The target was a bacterial enamine/imine deaminase.

Target sequence: MIERIETGERSSKIVKHNGVVYLTGQVAEGDTIQEQVQTCLDKIDALLIQAGSSREQMLRVTVWLADMDDFAGLNEVWNAWVPTGHAPARACVNAKLARDVLKVEFMVDAAYE

Starting nanobody, numbered sequentially along its chain: EVQLVESGGGLVQAGGSLRLFCAASGFTSDKYLDAWLRQAPGKRREWVATIIDEEDITYADSVKDRFTISRDNAKNTVSLQMNSLKPEDTAIYFCARYNLRPRKDKNENSAYWGQGTQVTVSS

Predicted structure:
Amino acid sequence: MIERIETGERSSKIVKHNGVVYLTGQVAEGDTIQEQVQTCLDKIDALLIQAGSSREQMLRVTVWLADMDDFAGLNEVWNAWVPTGHAPARACVNAKLARDVLKVEFMVDAAYE
Amino acid sequence: EVQLVESGGGLVQAGGSLRLFCAASGFTSDKYLDAWLRQAPGKRREWVATIIDEEDITYADSVKDRFTISRDNAKNTVSLQMNSLKPEDTAIYFCARYNLRPRKDKNENSAYWGQGTQVTVSS
């Protein structure tokens, strides 16, 4: 059975199926990469607990950066946030994002019970 | 050592009210997200409500306008006021606290769960 939480016209914030949680892509506004990353990670925290999951249960994280020069700034915040010994399978690549103000977008899959 | 302990569960007639409490202890960070979830017999755990602060509260559609989540930082408690209860609200209710800034030098977890309190709503 597929469970959908906070379903809008074009997307659901959370989709749960067969032990896996899929979170909608997370973006945020902010003047710096560090601000946008931290706000995105805070939003991810909120969605994970809403889904009955946690940082320690992340499986895959995809990160899109508008400018790869932001890779170090992304990692500064990410490395402080990710739990020791429970880092997810992460990919970080360049992409043009939906709005010019956006520096980063996250897509997170996690386990749940 | 971190603990979350739920209380206030019990048996109540449909249409009645009940207030649940979650006592948090042992947390050293002041950046928390608190939530209530529930699990009915034979069902998966279902999210009920989340509070980040007084201005950032969300509810599941099934409980909106009937349930109110609140937090008392002085007492380090999270509450769930449940009004207009229905038999469908029968479940074990769990509180959860998500530490937004876990200390890596202490190997803190990001999420903590209580053991649950039973709520039974009779017809």

All structures and outcomes here were computed predictions rather than measurements, and real binding may differ.

## Trial 1: L100 and S110

L100→Y and S110→Q changed the binder's CDR3 loop, where L100 had rested on target D45 and S110 had hydrogen-bonded to target R55 and E56. The pair was predicted to weaken binding, so the starting nanobody remained the working design. No reliable pose emerged to implicate either mutation.

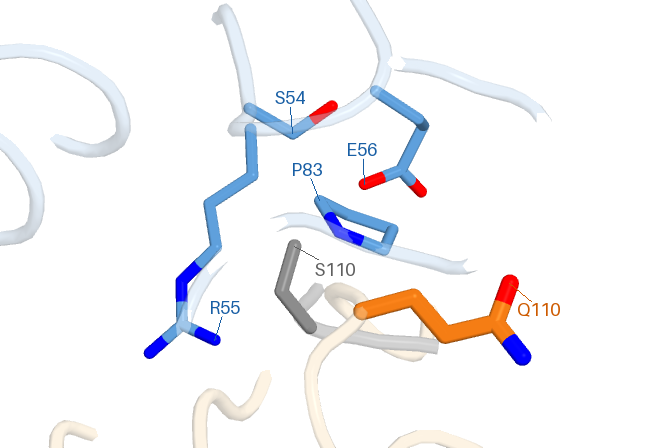
S110→Q near target S54, R55, E56 and P83, with the old side chain gray, the new one orange and target residues blue. The close-ups each come from a single predicted structure, whose polar contacts are dashed; the text follows the consensus of the predictions, so the two can differ.

## Trial 2: Y98 and R101

Y98→F removed a hydroxyl from a residue hydrogen-bonded to target D45 and the R55 backbone, while R101→Y replaced an arginine salt-bridged to target D42. Weaker binding was predicted. The complex could not be modelled with confidence, though lost polar contacts at either site may have contributed.

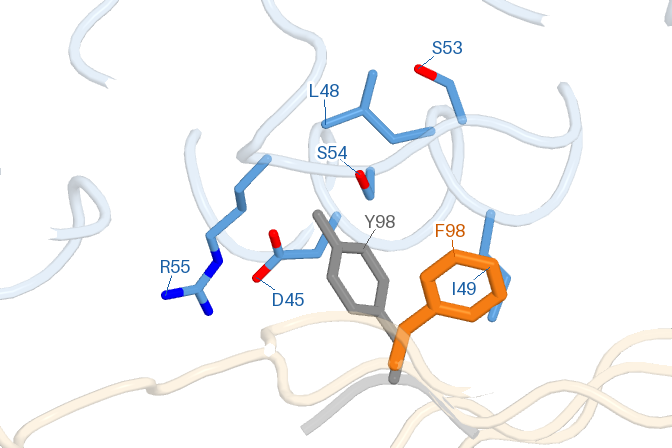
Y98→F laid onto the earlier pose, near target D45, I49 and R55.

## Trial 3: I52

In CDR2, I52→Y enlarged a residue that only grazed target A46. Predicted binding was about the same, and the mutation was not kept. The tyrosine found no lasting partner, suggesting a peripheral position, and binder L33 lost contact with target I49.

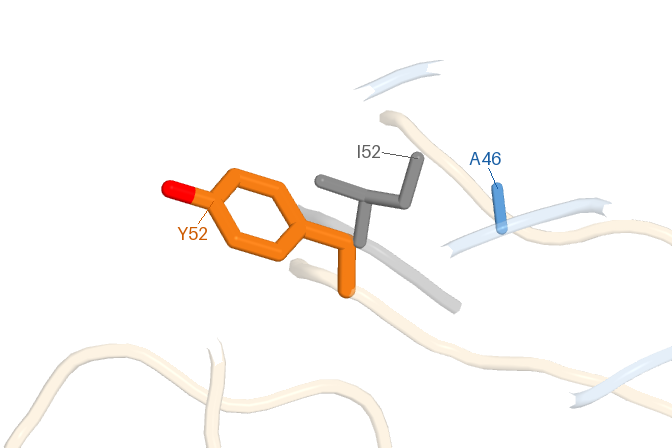
I52→Y beside target A46.

## Trial 4: R101

R101→Y was tried alone, replacing the cation paired with target D42. It was predicted to weaken binding and gave no dependable pose. Tyrosine cannot form a salt bridge, so leaving D42 without a positive partner was a likely cause.

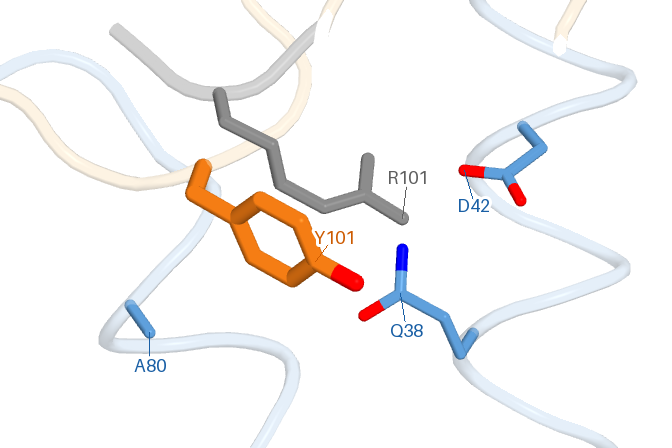
R101→Y near target Q38, D42 and A80.

## Trial 5: A96, R101 and A111

A96→E, R101→L and A111→G came together. A96 had touched target I49, R101 had paired with D42, and A111 had skimmed S53, S54 and E56. Binding was predicted to change little, and the working design stood.

In a shifted pose, E96 still touched target I49, G111 grazed E56, and L101 had no stable contact. Binder K31 now formed a salt bridge with target D42, which may have compensated for the missing arginine.

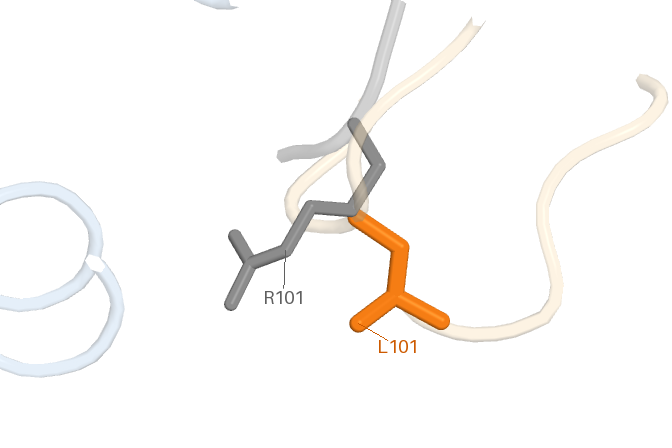
R101→L, with the old binder laid onto the new pose.

## Trial 6: K104

K104→M replaced a lysine that lay against target A80 and hydrogen-bonded to the backbone of N79 and V82. The prediction was for weaker binding, with an uncertain pose. Methionine has a similar shape but no amino group to offer backbone carbonyls, so those bonds probably helped hold the starting arrangement.

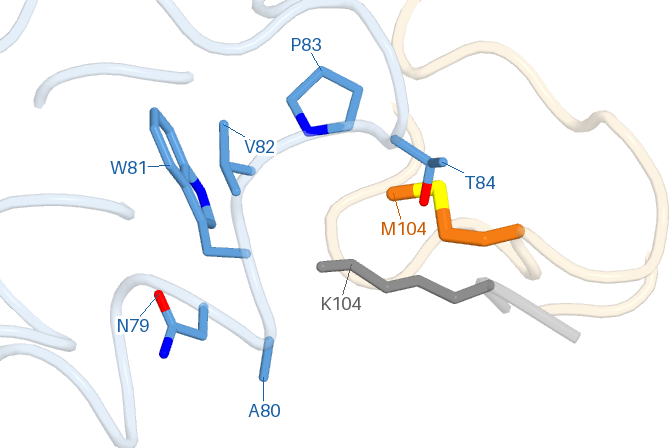
K104→M beside target residues N79 to T84.

## Trial 7: N99 and N109

N99→K and N109→Y altered two asparagines in faint contact with target R55 and E56, respectively. Together they were predicted to weaken binding. The binder could not be placed reliably, and such slight original contacts did not explain the result.

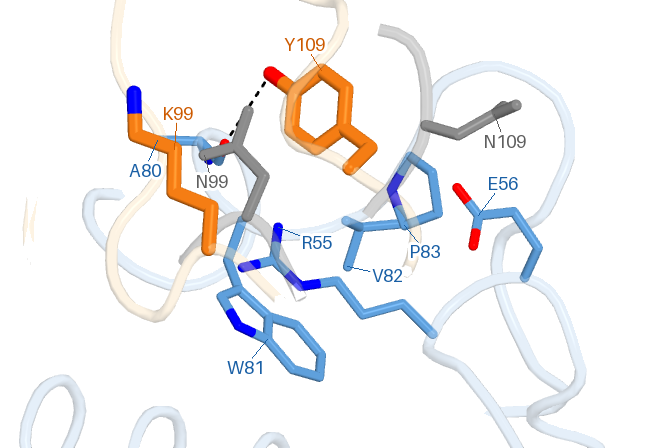
N99→K and N109→Y near target R55, E56, W81 and P83.

## Trial 8: S110

S110→K put a long cation in place of the serine hydrogen-bonded to target E56 and the R55 backbone. This was predicted to strengthen binding greatly, and the variant became the working design.

K110 lay against target E56 without a salt bridge, and the pose shifted. Binder L33 gained contact with target D45, while framework residues L37 and R44 reached target I49 and E113. Binder R101 also escaped the nearby positive charge of target R55. The benefit probably came from this broader reseating, perhaps helped by a cation near E56.

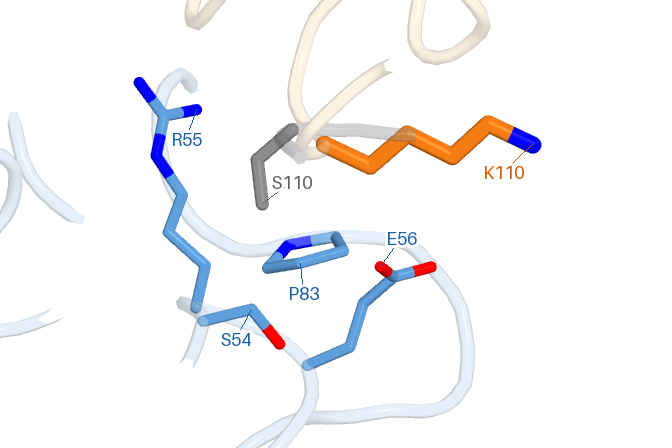
S110→K near target S54, R55, E56 and P83.

## Trial 9: A96 and L100

A96→L and L100→Y both added bulk. A96 had only brushed target I49 in the new pose, while L100 sat against D42 and D45, its backbone hydrogen-bonded to Q38. Predicted binding weakened sharply. Crowding against the target helix was plausible, but there was no trustworthy pose to confirm it.

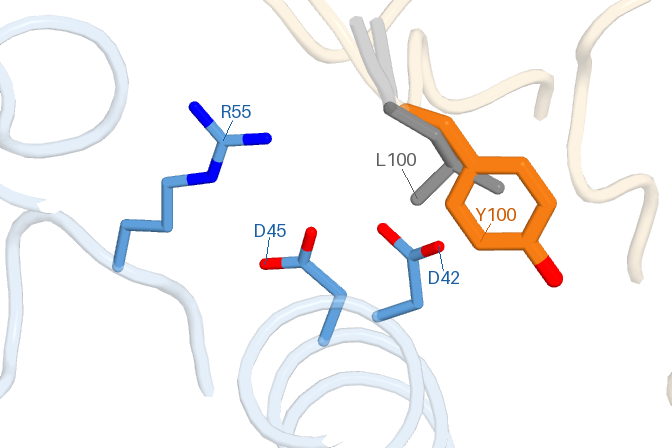
L100→Y near target D42, D45 and R55.

## Trial 10: L100

L100→T shortened the side chain lying on target D42 and D45 and made it more polar. This alone was predicted to weaken binding greatly, and the pose was unresolved. Even acidic residues offer carbon atoms for packing, and threonine probably lacked the reach and shape with which leucine covered them.

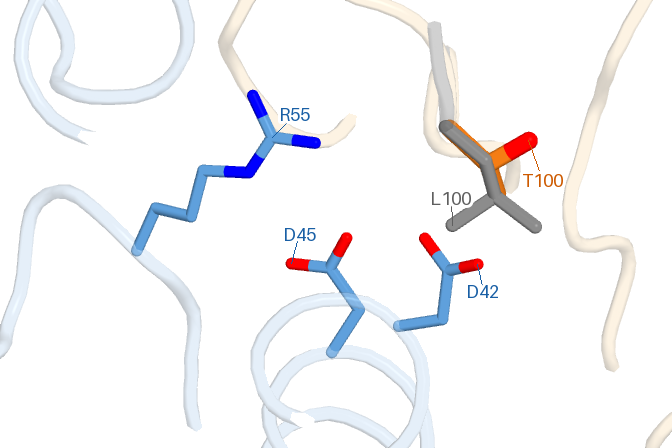
L100→T near target D42, D45 and R55.

## Trial 11: K106, K110 and A111

This trial combined K106→P, K110→R and A111→L. K106 had hydrogen-bonded to the target backbone at N79 and V82 and touched T84, K110 had rested on E56, and A111 had grazed S54 and E56. The set was predicted to strengthen binding and was carried forward.

P106 and R110 kept only light contact with target T84 and E56, respectively. L111 settled on target I49, which binder W113 ceased to touch. The leucine's hydrophobic contact and a loop stiffened by proline may have outweighed the lost hydrogen bonds, but no mutation was isolated.

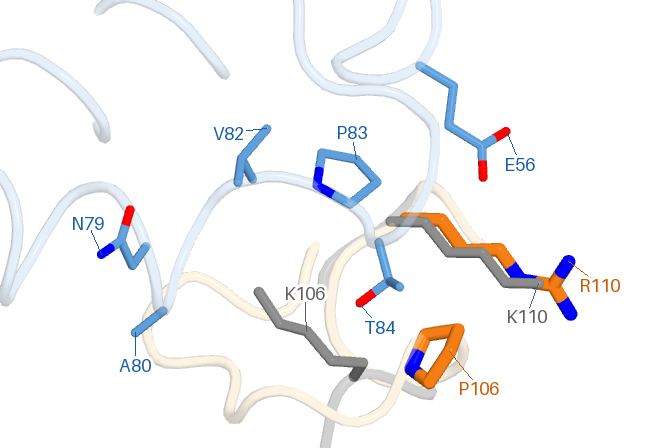
K106→P and K110→R near target E56, N79, V82 and T84.

## Trial 12: L33, R101 and R103

L33→I in CDR1 accompanied R101→F and R103→K. L33 had covered target D45, A46 and I49, R101 had touched Q38 and paired with D42, and R103 had skimmed A80. Much weaker binding was predicted.

I33 and K103 preserved their contacts. F101 still touched target Q38 but lost the salt bridge, and binder L37 and L100 parted from target I49 and D45, respectively. The unpaired D42 was a likely contributor, although the three effects could not be separated.

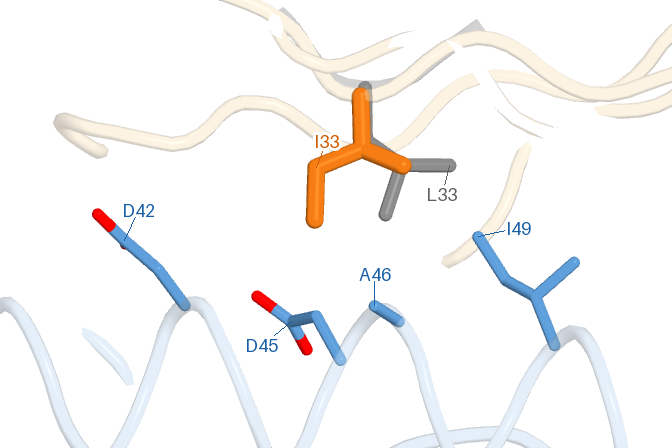
L33→I near target D42, D45, A46 and I49.

## Trial 13: P102 and K104

P102→R replaced a proline at the edge of target R55, A80 and W81, and K104→T a lysine that now simply rested on N79. Predicted binding stayed roughly level, and neither was kept. Neither new residue held a contact, while binder N109 gained one with target W81. K104 seemed more dispensable than in trial 6, perhaps because its backbone partners had already been given up.

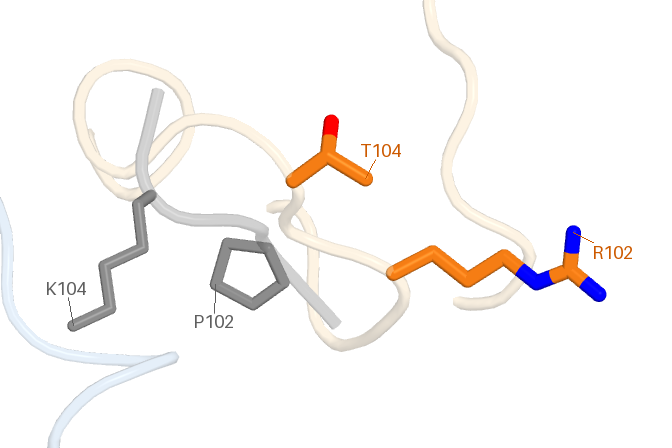
P102→R and K104→T, with the old binder laid onto the new pose.

## Trial 14: N109 and L111

N109→T and L111→V introduced shorter, β-branched side chains. N109 had hydrogen-bonded to target R55 and the V82 backbone and touched P83, while L111 had covered I49. The pair was predicted to weaken binding greatly. Both positions lost stable contact with the target, suggesting that reach mattered at one or both.

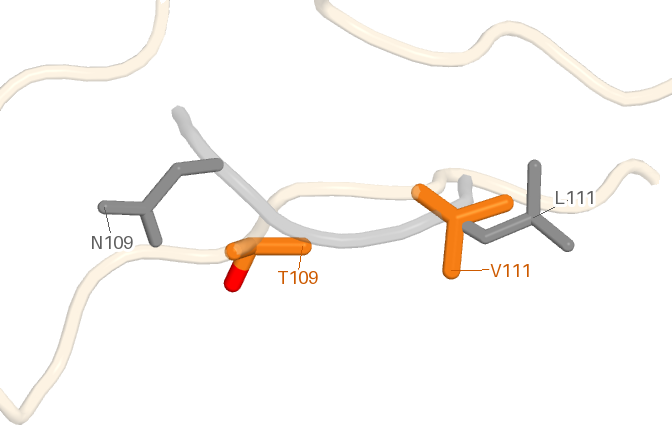
N109→T and L111→V, with the old binder laid onto the new pose.

## Trial 15: Y98 and R110

Y98→R was paired with R110→K. Y98 had lain against target D45 and R55, hydrogen-bonding to the latter's backbone, and R110 had only brushed E56. Binding was predicted to strengthen, and both mutations entered the working design.

R98 formed a salt bridge with target E56 and lay along R55 despite their like charges, while K110 remained in marginal contact. Binder N109 rearranged its hydrogen bonds, and L100 lost its bond to target Q38. The new ion pair was a plausible source of the gain, though Y98→R was not tested alone.

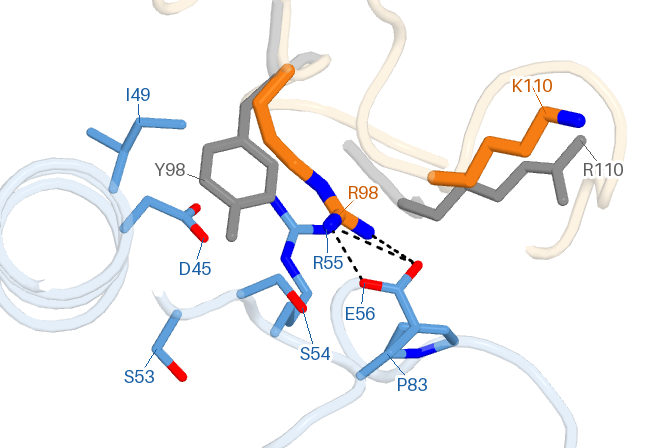
Y98→R and R110→K near target D45, R55 and E56.

## Trial 16: R98, N99 and R101

R98→D, N99→D and R101→K changed three polar residues. R98 and R101 had formed salt bridges with target E56 and D42, and the N99 backbone had hydrogen-bonded to R55. A large weakening of binding was predicted, with no credible pose. Two new carboxylates may have been repelled by the target's acidic residues, but the lysine's part remained unknown.

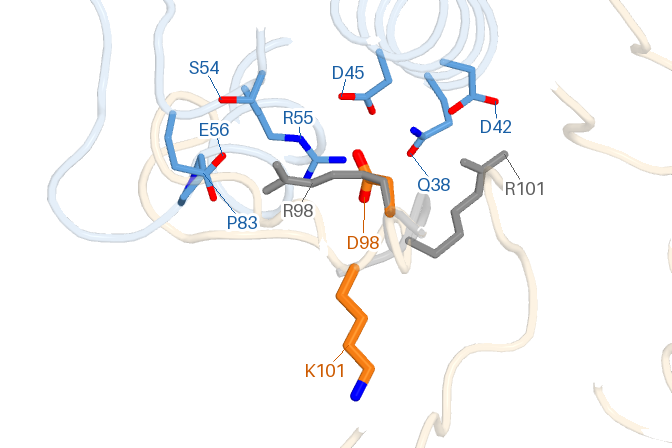
R98→D and R101→K laid onto the earlier pose, near target D42, D45, R55 and E56.

## What the predictions favored

The best design came from trial 15 and carried Y98→R, K106→P, S110→K and A111→L. It had a confidently modelled interface and was predicted to bind far more strongly than the start.

Final sequence: EVQLVESGGGLVQAGGSLRLFCAASGFTSDKYLDAWLRQAPGKRREWVATIIDEEDITYADSVKDRFTISRDNAKNTVSLQMNSLKPEDTAIYFCARRNLRPRKDPNENKLYWGQGTQVTVSS

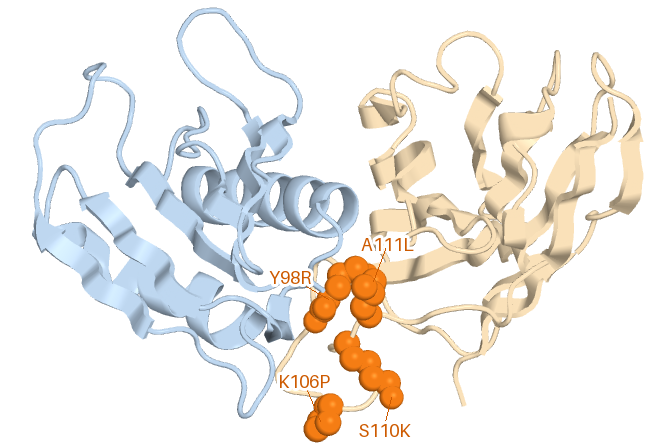
The final complex, with the target pale blue, the binder pale orange and side chains that differ from the start as orange spheres.

The predictions favored hydrophobic cover along the target helix from D42 to Q50. Binder L33, L37 and L111 converged on target I49, W47 met Q50, and L100 lay over D42 and D45. The case for leucine was clearest at position 100.

They also favored long cations facing the target's acids, with binder R101 paired to D42 and R98 to E56. Lysine at 110 gave the only gain traced to a single mutation, apparently by changing the pose. Binder N99 and N109 added hydrogen bonds to target R55, while P102 and N109 met target W81 and P83.

The changes to avoid, on these predictions, were leaving target D42 without a positive partner and putting a short polar residue at binder position 100. Tyrosine at 100, acids at 98 and 99, and shorter side chains at 109 and 111 also fared poorly, though each was tried only in combination.